# Mutations in a minibinder designed against a dihydroorotate dehydrogenase catalytic domain-containing protein

Target sequence: MGGVTGDALRPIAVRCVYDLYKAVKIPIIGVGGISTGRHAVEMMMAGASAVGIGTGVYSRGIDVFGKVCEEIRLWMQENGFDSLRSMVGAAHD

Starting binder, 86 residues: SARELFGPIGVLIFVDENGNLQALNELSKEEQRKIIKKYLKLIEEKKIAVVVNLPSGKVLGSTPEEQKLAKKYFREMLEELEEDLN

The site on the target, a dihydroorotate dehydrogenase catalytic domain-containing protein, centred on two strands, I28–V31 and A50–G54, and their flanking helices and loops. The starting binder paired its first strand with target S49–I53 and its third with target P27–V31. All structures and outcomes here are model predictions, so experiments might show different effects on binding.

## Round 1: I9->F and Q67->W

The binder mutations I9->F and Q67->W ranked far lower than the starting design. Loop residue 9 moved from target G52 to V31, while W67, in the third helix, found no steady partner. Binder G10 lost its backbone hydrogen bond with target I53. The larger ring may have displaced the loop, although neither mutation was tested alone.

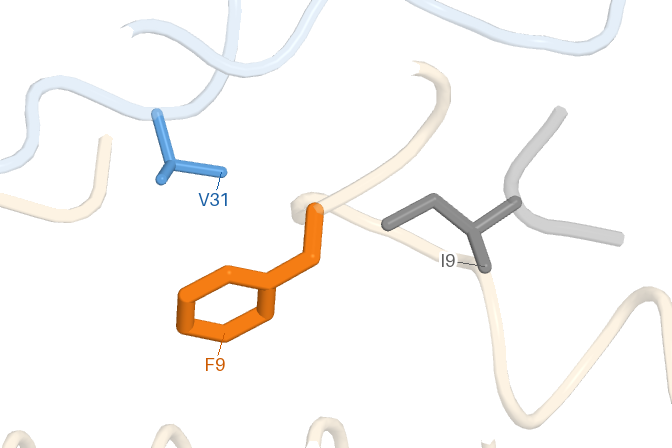
I9->F near target V31, with the old binder overlaid on the new pose; close-ups show old side chains in gray, new ones in orange and target residues in blue. Each close-up shows one of several predicted models, with close polar atoms joined by dashes; the text counts only contacts that most of the models share.

## Round 2: L12->R and Y39->L

L12->R with Y39->L left the ranking essentially unchanged. In the binder's first strand, L12 had rested on target A50, whereas arginine only grazed V51 and G52. In the second helix, the shorter L39 gave up the tyrosine's contact with target I29. Neither original contact appeared essential, but the starting design remained the current lead.

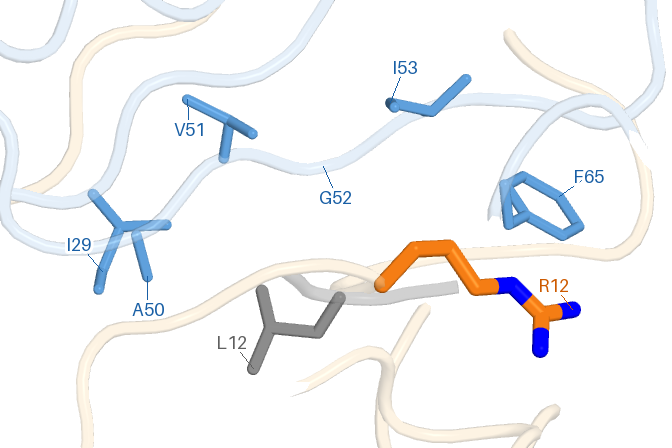
L12->R with target I29, A50, V51, G52, I53 and F65.

## Round 3: N18->Y and A49->W

The variant carrying N18->Y and A49->W performed on a par with the current lead in silico. Loop residue 18 stayed at the fringe of target R85. In the third strand, W49 kept the alanine's backbone bonds and its contact with target I26, and also reached L20 and V24. This hydrophobic patch accommodated a large ring without evident benefit, and the pair was dropped.

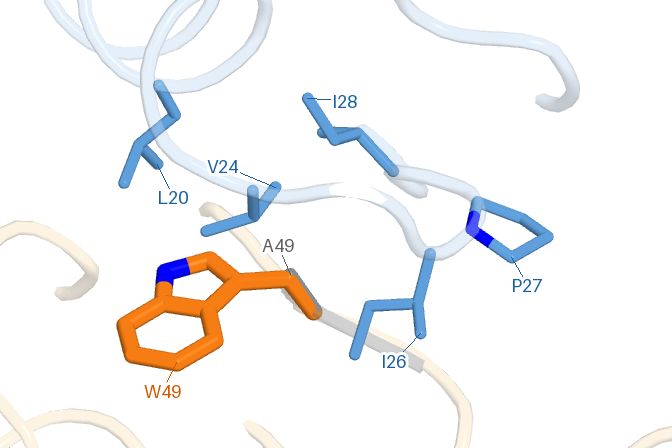
A49->W with target L20, V24, I26, P27 and I28.

## Round 4: I13->L and I48->V

No appreciable change in rank followed I13->L and I48->V. Binder strand residue 13 retained its backbone bond with target V51 and its packing against C69, while exchanging V68 for side-chain contacts with V51 and I53. The smaller loop residue V48 still covered target P27 and I29. Both positions seemed tolerant of a similar aliphatic group, and neither mutation was kept.

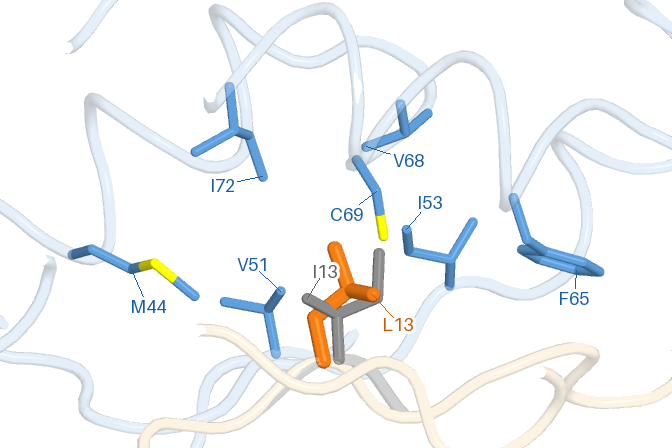
I13->L with target M44, V51, I53, F65, V68, C69 and I72.

## Round 5: I9->N and G61->V

Together, I9->N and G61->V underperformed the current lead by a wide margin in silico. The polar N9 lost the isoleucine's contact with target G52, and the binder G10 bond to target I53 disappeared again. Loop residue V61 settled against target C16, which binder V51 no longer contacted, along with A13. Crowding by the valine and loosening of the loop at position 9 were both plausible causes.

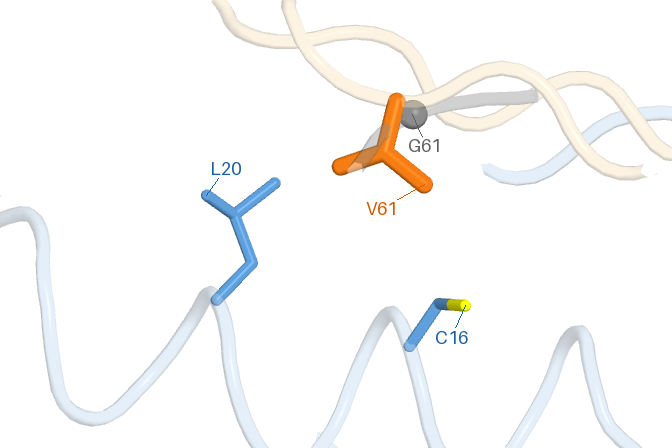
G61->V with target C16 and L20.

## Round 6: G10->M and V15->P

G10->M combined with V15->P ranked higher and became the current lead. In the binder's first strand, M10 lay against target G52 in place of the glycine's backbone bond with I53. Proline, which lacks an amide hydrogen, gave up the bond with target S49 but extended its packing from L84 to R85.

Nearby, binder D16 replaced E17 in hydrogen bonding to target R85, F6 gained a backbone bond with target G56, and I13 shifted from target V68 to I72. Better seating at both ends of the strand may have outweighed the lost bonds, although the mutations' separate contributions were unresolved.

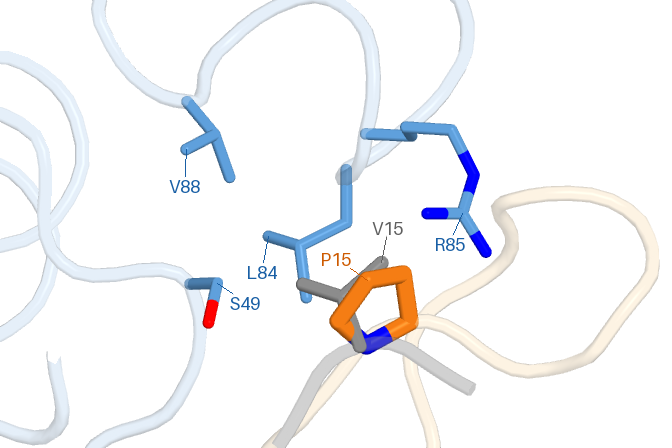
V15->P with target S49, L84, R85 and V88.

## Round 7: V11->T and G61->A

The pair V11->T and G61->A ranked lower than the new lead. Binder T11 preserved its backbone bond with target I53 and packed against both I53 and F65, while A61 made no lasting contact. The binder F6 bond with target G56 was lost, as was binder V51 packing on target C16. That last loss had also accompanied V61, suggesting that a side chain at position 61 disturbed the neighbouring strand.

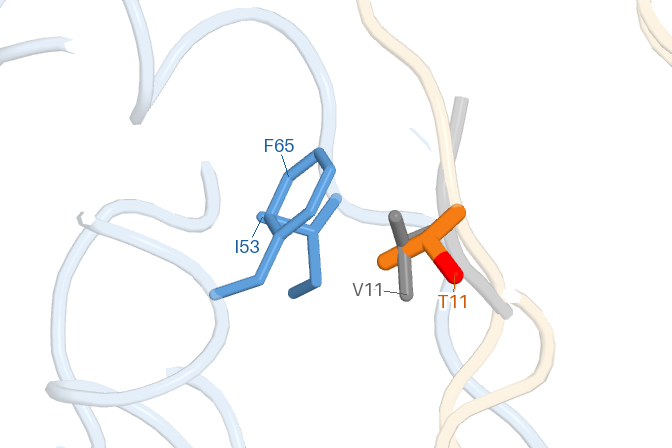
V11->T with target I53 and F65.

## Round 8: I9->K and V11->E

With I9->K and V11->E, the binder outperformed the current lead in silico, and both mutations were carried forward. Residue 9 had by now come to hydrogen bond through its backbone with target T55; lysine preserved this and added packing against F65. E11 retained the valine's bond with target I53 and contact with F65.

Both side chains could plausibly lay their methylene groups against the aromatic ring while leaving their charges in solvent. Elsewhere, binder V51 regained target A13 and N53 reached target G33, while M10 and F14 lost their packing. Neither mutation could be credited alone.

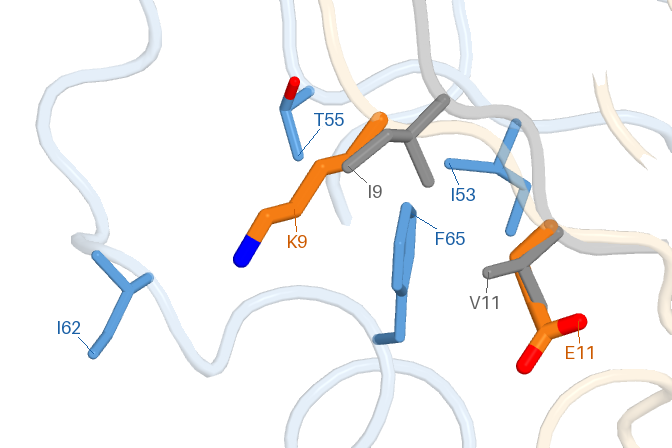
I9->K and V11->E with target I53, T55, I62 and F65.

## Round 9: F14->Y and A23->L

Introducing F14->Y and A23->L produced a variant that ranked far lower. Both strand residues went from marginal contact to packing, Y14 against target A50 and L23 against target C69. Meanwhile, binder I13 lost C69, V51 lost target A13 and M77 lost target G52. The added contacts may have displaced existing ones, though this did not clearly account for so large a drop.

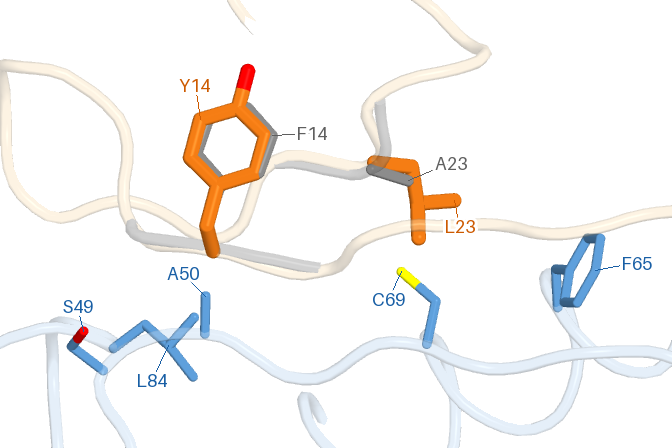
F14->Y and A23->L with target S49, A50, F65, C69 and L84.

## Round 10: K9->M and F74->V

K9->M with F74->V ranked level with the current lead and was not retained. Methionine reproduced the lysine's interactions with target T55 and F65, suggesting that a positive charge was dispensable there. In the binder's third helix, the smaller V74 kept target V31 but no longer reached I29, while binder M77 moved from target G52 to V31.

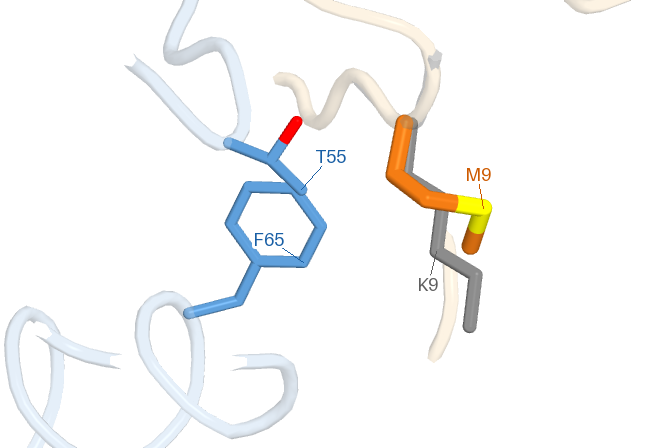
K9->M with target T55 and F65.

## Round 11: F14->Y and V52->I

Pairing F14->Y with V52->I made little difference to the ranking. Y14 again packed against target A50, and the extra carbon of I52, in the third strand, firmed up a marginal contact with target V31. The current lead was retained. Tyrosine at position 14 was therefore unlikely to be the sole cause of the drop in round 9.

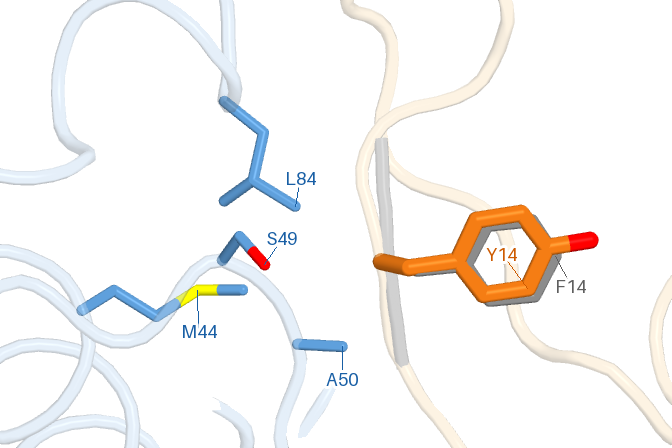
F14->Y with target M44, S49, A50 and L84.

## Round 12: F6->M and E17->R

F6->M and E17->R together matched the current lead in silico without replacing it. In the first helix, flexible M6 kept target V31 and exchanged G32 for G52, I53 and G54, with its backbone bonds to T55 and G56 intact. Loop residue R17 gained a hydrogen bond to target R85 through its backbone. An aromatic ring did not appear necessary at position 6.

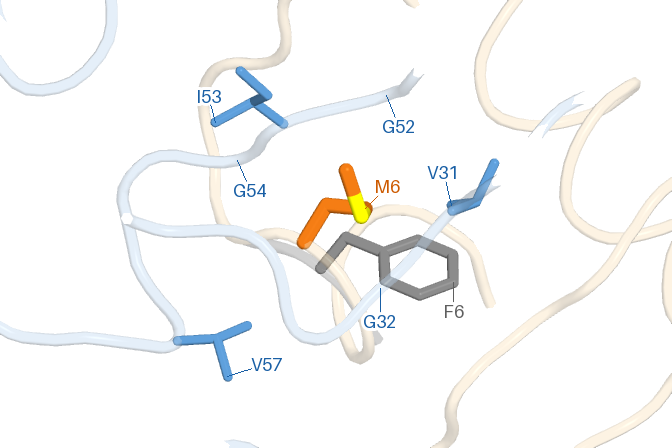
F6->M with target V31, G32, G52, I53, G54 and V57.

## Round 13: M10->P and G19->D

The combination of M10->P and G19->D underperformed in silico. D19, in the second strand, packed against target R85 and formed a salt bridge with it, but lost the glycine's backbone bond to that residue. P10 remained as peripheral as methionine, yet binder F6 lost its bond with target G56 and K9 its bonds with target T55. Proline may have constrained the preceding loop, at a cost the salt bridge did not offset.

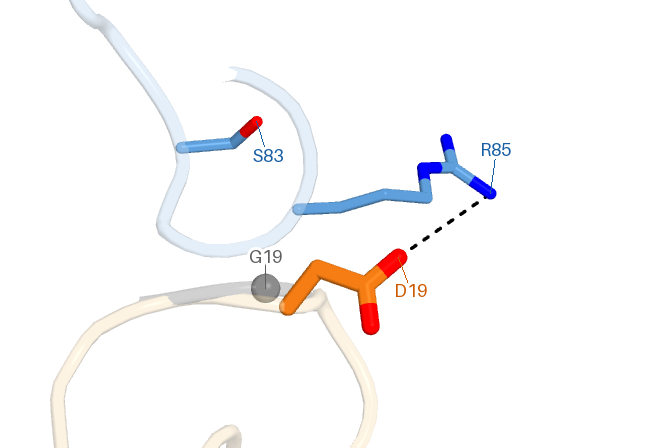
G19->D with target S83 and R85.

## Round 14: P8->T and K46->R

The ranking held steady with P8->T and K46->R, so the current lead stood. Both binder loop positions only brushed the target before and after mutation, residue 8 at T55 and residue 46 at I26. Their place at the rim probably explained the tolerance.

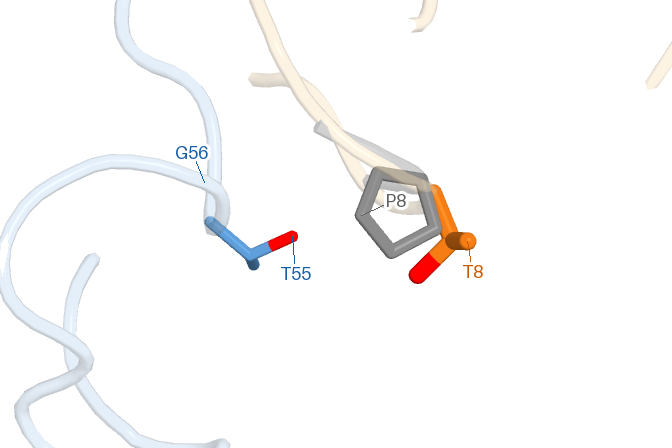
P8->T with target T55 and G56.

## Round 15: K9->E and E17->A

K9->E with E17->A ranked neither higher nor lower, and was set aside. E9 maintained the interactions with target T55 and F65 and added I62, while residue 17 remained marginal to target R85. The tolerated charge reversal suggested that backbone bonding and a long, flexible side chain mattered more than charge at position 9.

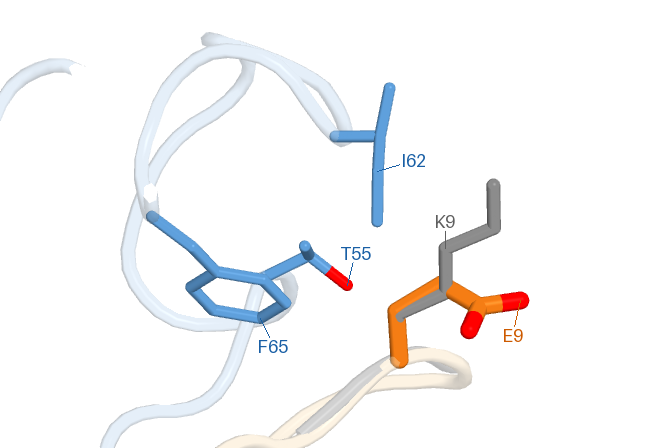
K9->E with target T55, I62 and F65.

## Round 16: M10->K and M77->F

A variant with M10->K and M77->F was comparable in rank to the current lead, which stayed in place. Like methionine, K10 only skimmed target I53, G54 and F65. In the third helix, F77 spread from target G52 onto V31 and I53, while binder V51 lost target A13. Broader hydrophobic coverage again brought no net gain.

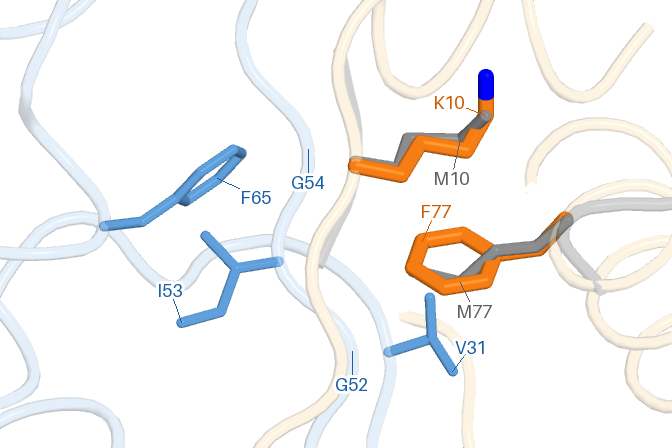
M77->F and M10->K with target V31, G52, I53, G54 and F65.

## Round 17: I48->L and V51->I

I48->L and V51->I had no clear effect on rank and were not adopted. Binder L48 covered target P27 and I29 as isoleucine had. Binder I51 preserved its backbone bonds with target I29 and V31 and its packing on C16 and V17, trading A13 for L20. This nonpolar helix face seemed to accept either branched residue.

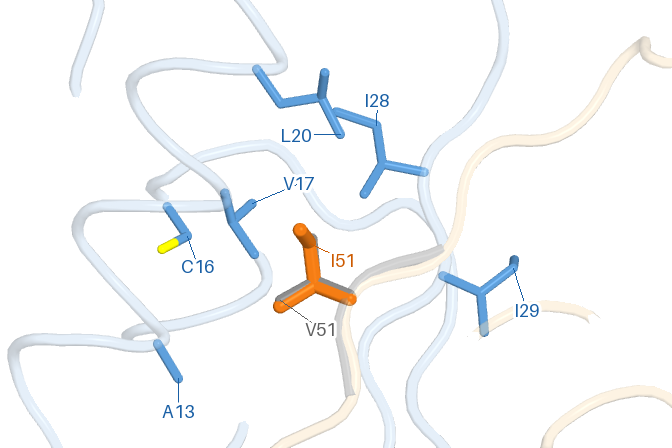
V51->I with target A13, C16, V17, L20, I28 and I29.

## Round 18: A23->L and K47->R

A23->L alongside K47->R ranked about equally with the current lead and was not kept. L23 again took over target C69 from binder I13, while loop residue 47 stayed at the edge of target I26 and P27. Because F14->Y and A23->L were each tolerated with other partners, the drop in round 9 may have depended on their combination.

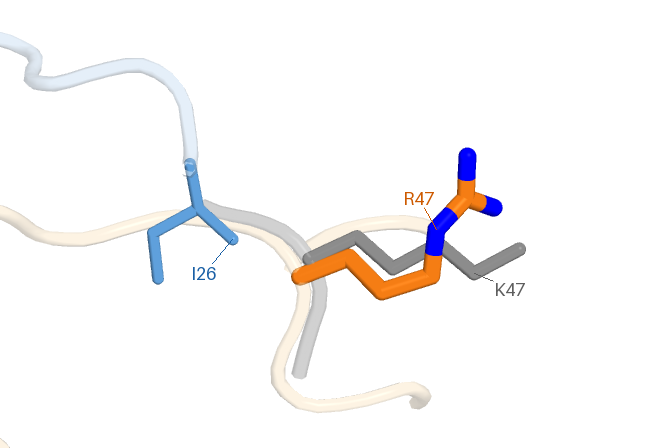
K47->R with target I26.

## Final design

The round 8 design was the best overall. It carried I9->K, G10->M, V11->E and V15->P, ranked far higher than the starting binder and had a confidently predicted interface.

Final binder sequence: SARELFGPKMELIFPDENGNLQALNELSKEEQRKIIKKYLKLIEEKKIAVVVNLPSGKVLGSTPEEQKLAKKYFREMLEELEEDLN

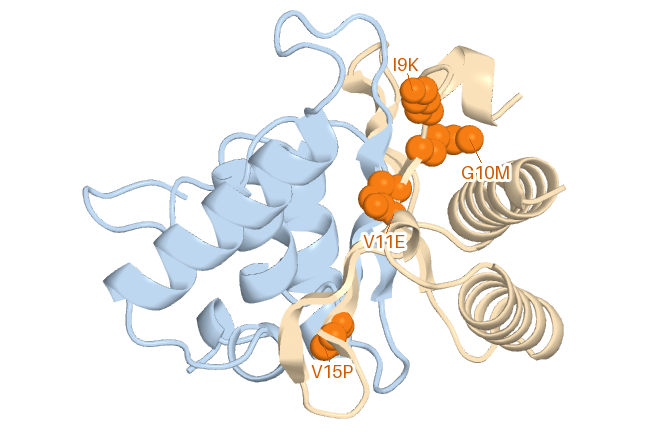
The final complex, with the target in pale blue, the binder in pale orange and side chains that differ from the start as orange spheres.

## What the predictions favored

The predictions favored backbone pairing along both target strands, through binder positions 11 and 13 with target I53 and V51, and positions 49 and 51 with target P27, I29 and V31. Further backbone bonds ran from binder positions 6 and 9 to target T55 and G56, and from D16 and G19 to the target L84–R85 segment.

Hydrophobic side chains suited the surrounding surfaces: binder I13 and L21 at target C69 and I72, V51 and V59 at the helix bearing target C16, and positions 6, 48 and 74 along target P27–G32. The improvements came with M10 plus P15, the latter against target L84 and R85, and with long side chains at positions 9 and 11 beside target F65. Position 9 accepted lysine, methionine or glutamate.

The changes to avoid, each seen only in pairs, were phenylalanine or asparagine at binder position 9, replacement of G61, P10 with D19, and Y14 with L23. Overall, the predictions favored preserving the backbone bonds near target T55 and G56 over simply adding hydrophobic bulk or a salt bridge.